# Minibinder edits against a Deinococcus DUF4279 protein

The target is a DUF4279 domain-containing protein from Deinococcus, possibly a single domain of it. Its site spans a face of strands, neighbouring loops and a short helical stretch.

Target sequence: MALSIVSEDLTAQAITQVTGLELTDSWSRGDLRTHPRMRHLGPHAFTRWTLCPEGDLPGEFEDKLTRLLQLTEPAAARIRALADTCDVSILVGYQGYTGQMWGLPIESRDVARIAALGAALDVDLYASGPALP

Starting 87-residue minibinder: SDLDVSVDDVDVLKLEEEIEGIEEITVSESDNPNYLIVDAVLVSEDGRRRVPLRLHVSRREIKEDPVKFSRRTADRINFHYFLAFKR

All structures and outcomes here come from computation, and none from experiment. Each variant is compared with the parent, the best design so far. Edited residues are always the binder's, and the residues they contact are the target's.

## The acidic patches

The first variant is R54K+R76K. Arg54 hydrogen-bonds through its backbone to Tyr126, while Arg76 lies against Asp122 and salt-bridges Asp124. With these edits, the complex is predicted to form less readily. Lys54 keeps the backbone bond and Lys76 pairs with both aspartates, so their contacts do not explain the decline.

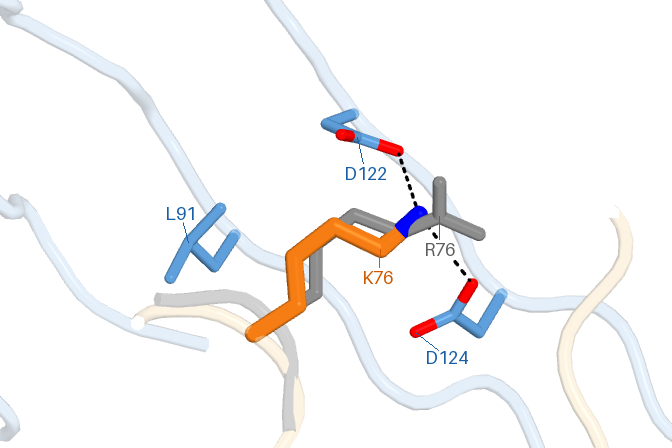
R76K beside target Leu91, Asp122 and Asp124, with the old side chain gray, the new one orange and the target's residues blue. These views use one predicted model apiece and draw its polar contacts as dashes; only those that persist from model to model count as bonds in the text.

In E20S+K86R, Glu20 starts against Trp27, close to the like charge of Asp25, and Lys86 both rests on and salt-bridges Asp25. The binder is expected to attach less firmly. Ser20 still meets Trp27 and Arg86 keeps only the salt bridge. Lost contacts with the target's Leu41 and Arg37 may outweigh the relief from repulsion.

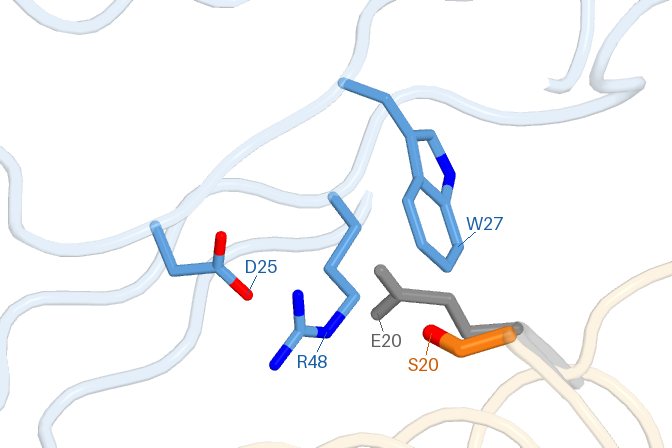
E20S with target Asp25, Trp27 and Arg48.

## Helix 3 and its surroundings

K68E+R72K changes two residues in the binder's third helix: Lys68 grazes Asp87, and Arg72 salt-bridges Asp122. The variant is predicted to bind far worse than the parent. No reliable pose emerges. Glutamate may be repelled by Asp87, or lysine may replace arginine's broad charged group poorly.

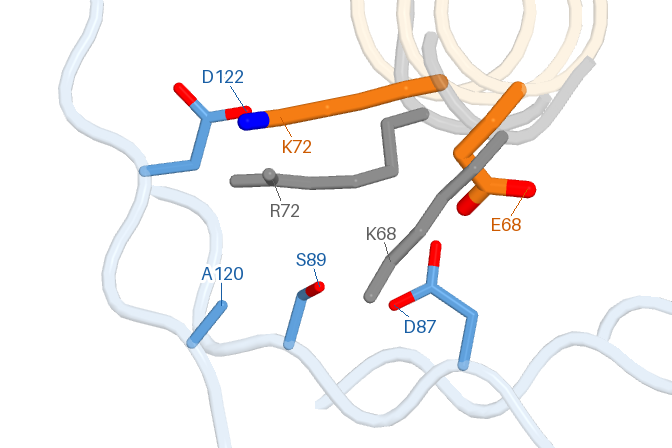
K68E+R72K near target Asp87, Ser89 and Asp122.

E18K+F82W alters Glu18, which leans on Phe46, and Phe82, which sits against Thr24, Asp25 and Cys52. The modelled complex forms much less readily, and its arrangement is uncertain. Tryptophan may be too bulky, though the charge reversal could also contribute.

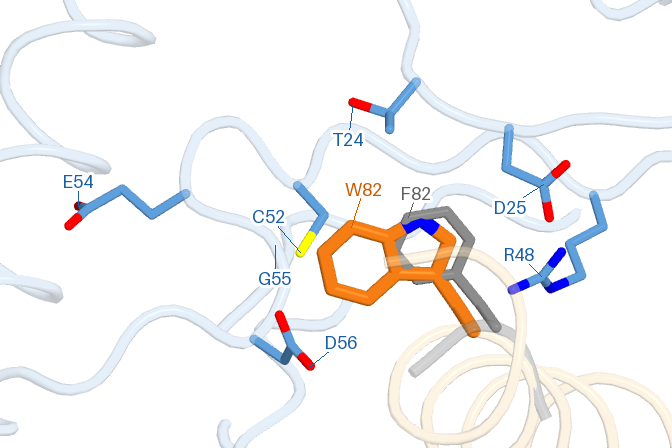
F82W laid onto the parent's pose, with target Thr24, Asp25, Arg48 and Cys52.

In T26S+D75A, Thr26 has no lasting contact, whereas Asp75 hydrogen-bonds to Ser4, touches Val6 and salt-bridges Arg48. Carrying these edits, the binder is predicted to attach more firmly, and this variant becomes the parent. Ser26 stays clear of the target, and Ala75 only brushes Ser4, Val6 and Leu91. Burying a carboxylate beside nonpolar residues may cost more than its polar bonds repay, but neither edit is tested alone.

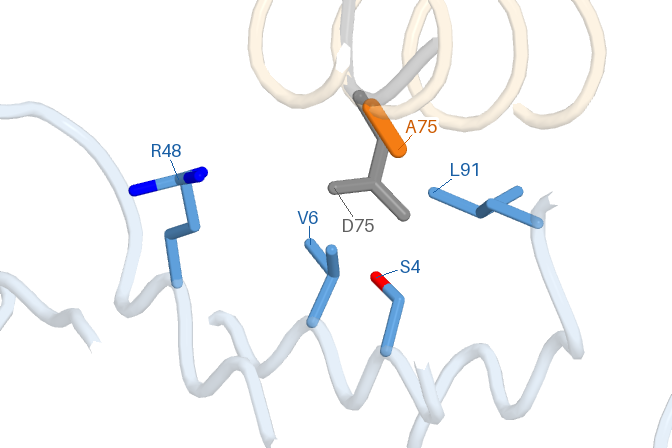
D75A with target Ser4, Val6, Arg48 and Leu91.

R72D+F79Y follows. Arg72 now touches Asp87 besides pairing with Asp122, and Phe79 nestles among Met1, Ala2, Cys52, Leu91 and Val92. Predicted binding is far worse than the parent's, with no dependable pose. Either edit could be responsible: one sets an acid among acids, and the other brings a hydroxyl into a nonpolar pocket.

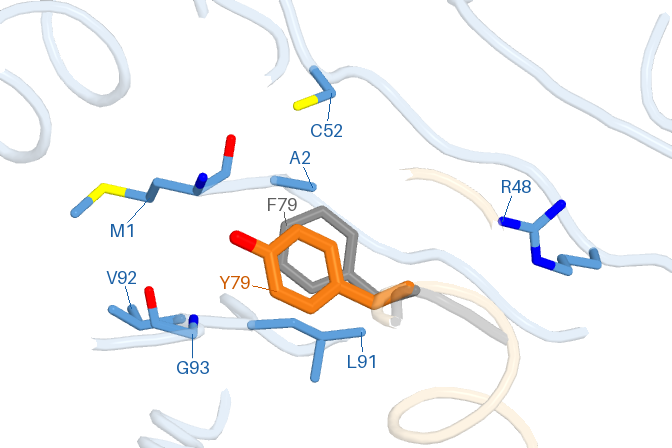
F79Y laid onto the parent's pose, with target Met1, Ala2, Cys52, Leu91 and Val92.

E23V+F82W replaces Glu23, a strand residue lying against Arg37, and revisits Phe82 beside Thr24, Asp25 and Cys52. The complex is expected to form much less readily. Val23 leaves Arg37, while Trp82 keeps the same neighbours. Contacts with the target's His35 and Met38 are lost, perhaps because the larger ring shifts the binder.

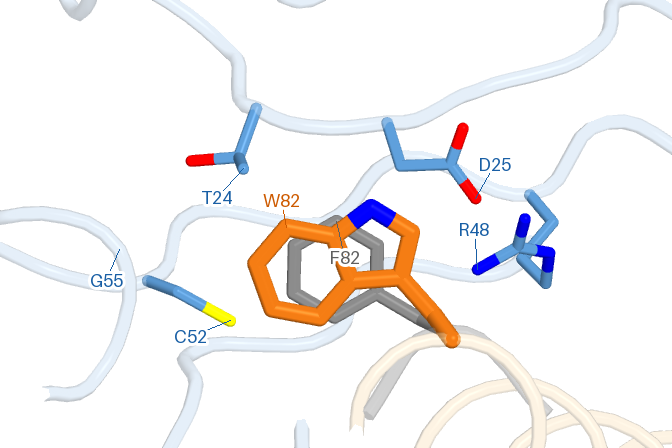
F82W with target Thr24, Asp25 and Cys52.

## The loops and the end of helix 3

In E20F+R87L, Glu20 begins by Trp27 and Asp25, and the terminal Arg87 skims Gly55 and Asp56. The modelled attachment is less firm. The binder adopts a different pose in which neither new side chain holds a contact, so the added hydrophobic surface apparently finds no partner.

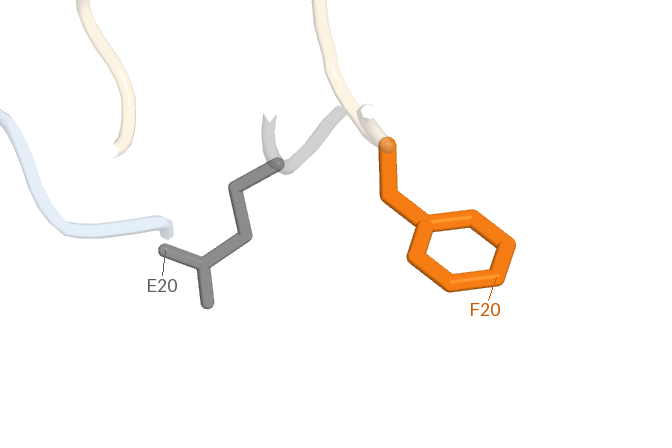
E20F with the parent laid onto the variant's pose and no target residue near enough to draw.

E23D+F82I shortens Glu23, on Arg37, and removes the ring of Phe82 from Thr24, Asp25 and Cys52. The variant is computed to bind far worse than the parent. Asp23 salt-bridges Arg37, but Ile82 trades Thr24 and Cys52 for Thr50, and binder Asn78 loses its backbone bond to Arg48. With the tryptophan variants, this suggests a spot shaped for phenylalanine, although each includes a second edit.

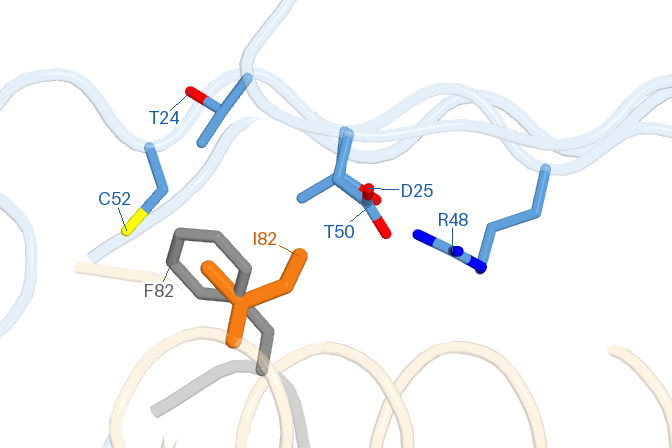
F82I with target Thr24, Asp25, Thr50 and Cys52.

F79R+K86R changes Phe79, in the pocket by Leu91 and Val92, and Lys86, paired with Asp25 near the like-charged Arg48. The complex is predicted to form much less readily, and no trustworthy pose is found. Burying a charge is the likelier problem, since Arg86 appears earlier with a smaller loss.

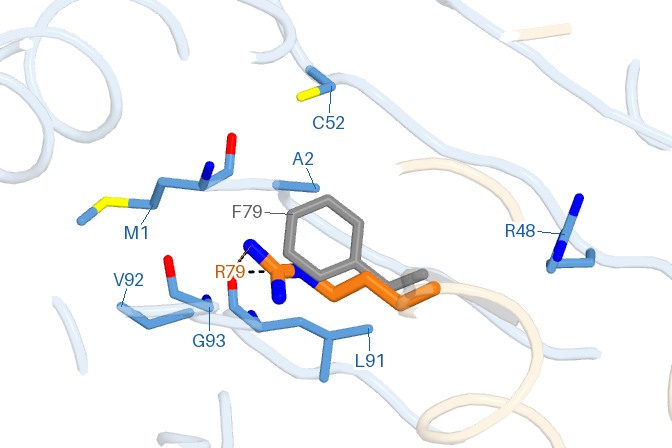
F79R with target Met1, Ala2, Cys52, Leu91 and Val92.

V7P+R87Q edits two loop residues: Val7 has no consistent contact, and Arg87 barely reaches Gly55 and Asp56. The binder is expected to attach more firmly, and this variant is the new parent. Gln87 settles against both residues and hydrogen-bonds to the Asp56 backbone. Its neutral amide may anchor the tail, while Pro7, still away from the target, may stiffen its loop.

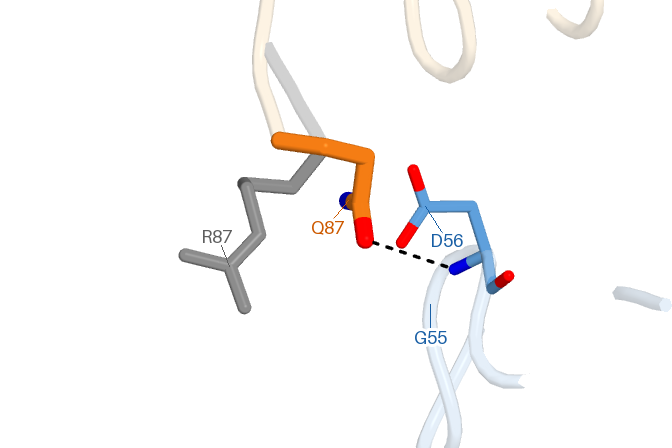
R87Q with target Gly55 and Asp56.

## The flanks of helix 3

In L55F+R71Y, Leu55 rests on Asp124, while Arg71 lies along Val6, Glu8 and Phe46 and salt-bridges Glu8. The variant binds worse than the parent in the model. Phe55 loses touch with the target. Tyr71 keeps its neighbours but offers Glu8 only a hydrogen bond, probably a weaker link than the charge pair.

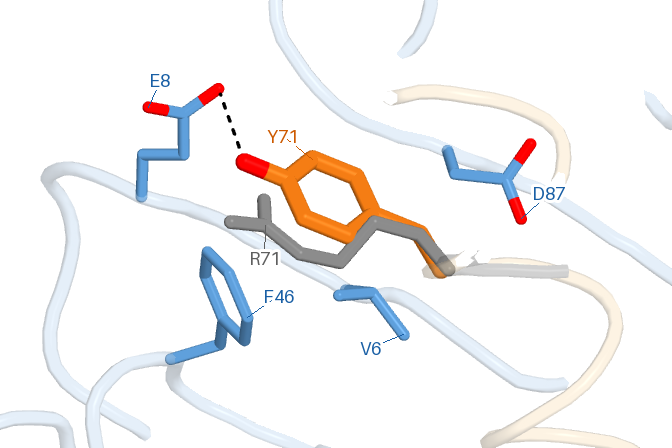
R71Y, made with L55F, beside target Val6, Glu8 and Phe46.

R71Y+Q87K again replaces Arg71, the partner of Glu8, along with Gln87, bonded to the Asp56 backbone. The complex is predicted to form less readily. Tyr71 meets Val6 and Phe46 but not Glu8, and Lys87 only grazes Asp56. Both lost polar links plausibly contribute.

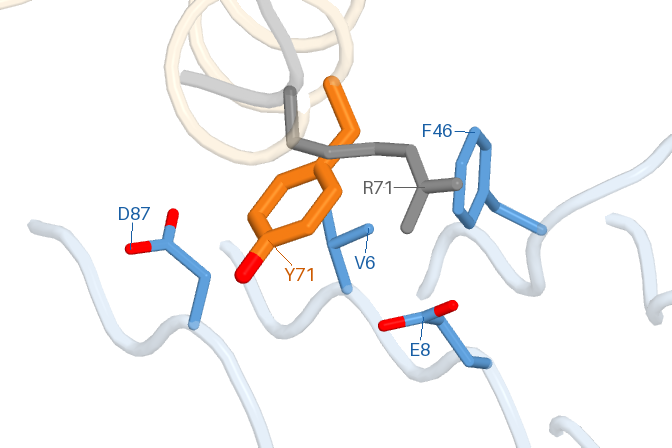
R71Y, made with Q87K, beside target Val6, Glu8 and Phe46.

## The rim and strand 3

E17D+I19L alters Glu17, which touches Leu41 and bonds through its backbone to Arg33, and Ile19, in light contact with Arg33 and Met38. The binder is expected to attach about as firmly, so the parent stays. Asp17 keeps the backbone bond and exchanges Leu41 for an Arg33 salt bridge, possibly an even trade. Leu19 remains peripheral.

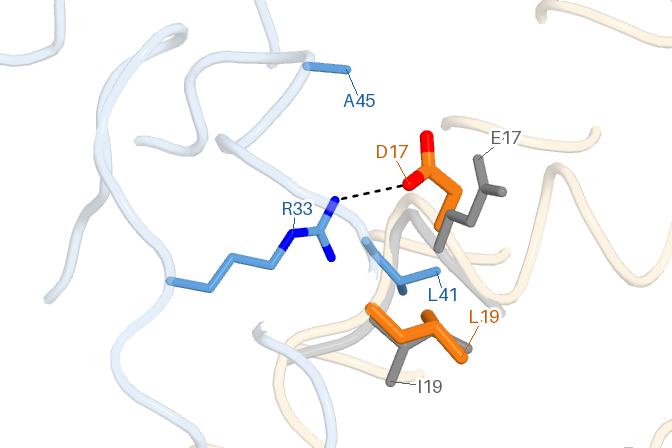
E17D+I19L near target Arg33, Leu41 and Ala45.

E20Y+Q87Y replaces Glu20, by Trp27 and Asp25, and Gln87, on Gly55 and Asp56. The variant is predicted to bind much like the parent, which is retained. Tyr20 meets Trp27 and His35 and hydrogen-bonds to Thr34. Tyr87 reaches Thr24 and Cys52 and hydrogen-bonds to Asp25. These gains may be offset as binder Phe82 leaves Thr24 and binder Asn78 loses its backbone bond to Arg48.

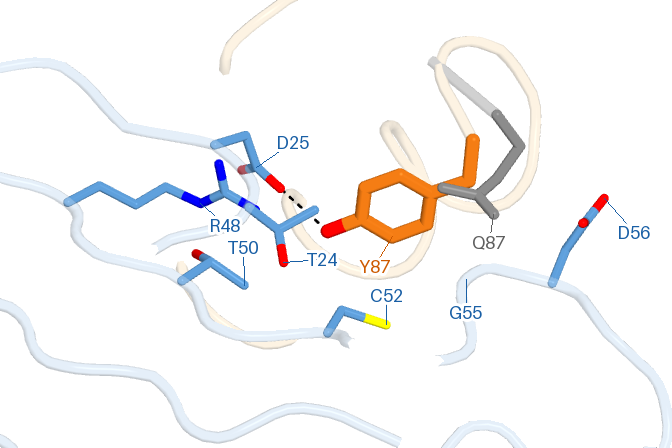
Q87Y with target Thr24, Asp25, Cys52 and Gly55.

In E20R+E45G, Glu20 again starts near Asp25, while Glu45 hydrogen-bonds to Thr34 and rests on His35. The modelled complex forms less readily. Arg20 pairs with Asp25 but approaches the positive Arg48, and binder Lys86 switches from Asp25 to Asp56. Gly45 has no side chain to hold Thr34. The new salt bridge thus seems to displace an existing one.

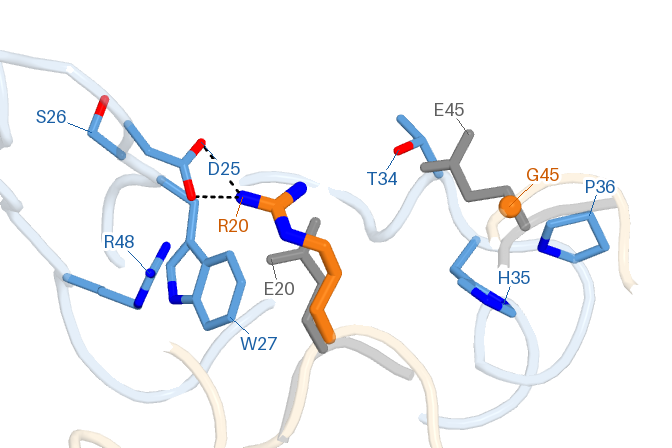
E20R+E45G with target Asp25, Trp27, Thr34, His35 and Arg48.

L55M+H80V changes Leu55, against Asp124, and His80, which hydrogen-bonds to Asp124 and lies on Tyr126. Attachment is predicted to be less firm. Both replacements make only glancing contact, and binder Arg54 loses its backbone bond to Tyr126. Valine cannot supply histidine's hydrogen bond, which probably helps loosen this edge.

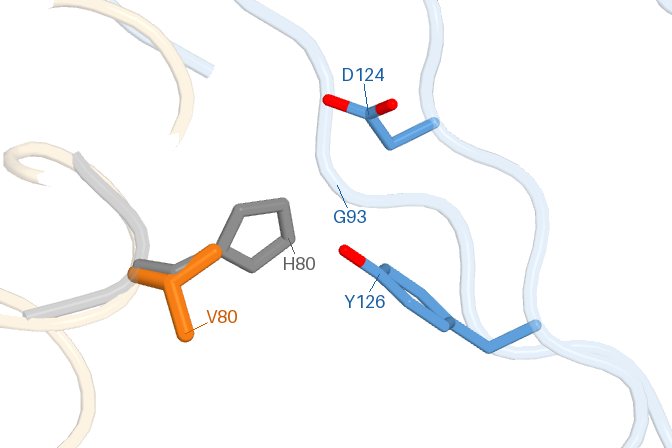
H80V with target Gly93, Asp124 and Tyr126.

I19R+R50M replaces Ile19, loosely touching Arg33 and Met38, and Arg50, close to the like-charged Arg37. The variant is expected to bind far worse than the parent. Arg19 gains Met38 and a backbone bond to Arg33, and Met50 just brushes Arg37. Binder Glu17 and Ile22 lose Leu41 and Met38 respectively, but the contacts hardly explain so large a drop.

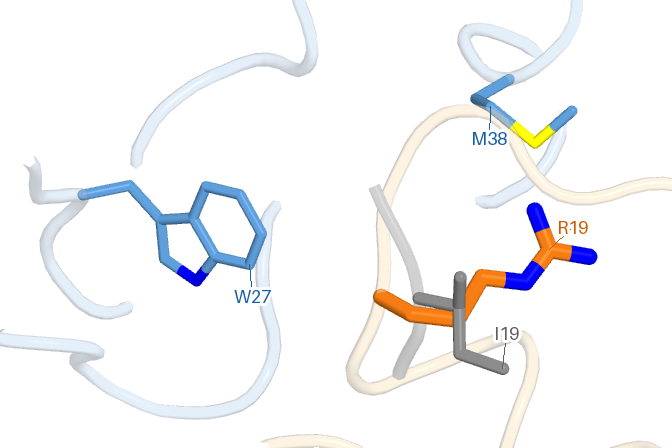
I19R with target Trp27 and Met38.

## What this target wants

The best design carries V7P+T26S+D75A+R87Q. It is predicted to bind far better than the starting design, with a confidently modelled interface.

Its sequence: SDLDVSPDDVDVLKLEEEIEGIEEISVSESDNPNYLIVDAVLVSEDGRRRVPLRLHVSRREIKEDPVKFSRRTAARINFHYFLAFKQ

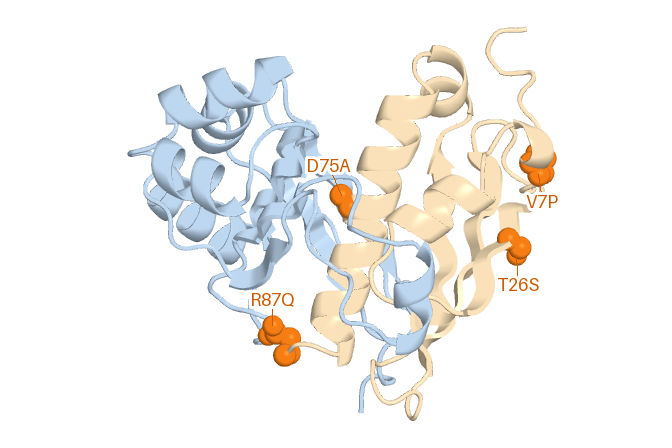
The whole final complex, with the target pale blue, the binder pale orange and side chains that differ from the start as orange spheres.

Because edits come in pairs, preferences at single positions are inferences. The predictions favor an interface built on the binder's third helix, with Phe79 in the pocket by the target's Leu91 and Val92, Phe82 against Thr24 and Cys52, and a small, uncharged side chain at binder position 75. Around this core, they favor the binder's Arg71, Arg72, Arg76 and Lys86 facing the target's Glu8, Asp122, Asp124 and Asp25, respectively. Binder His80 and Leu55 suit the Asp124 edge, and binder position 87 appears to want a neutral hydrogen-bonding side chain such as glutamine.

The predictions disfavor polar groups at binder position 79, a different size or shape at 82, and acids near the target's Asp87 and Asp122. Even arginine-to-lysine swaps come with predicted losses. No variant that removes a like-charge pairing at binder position 20 or 50 improves on its parent, so the predictions favor preserving the existing fit over adding salt bridges at the rim.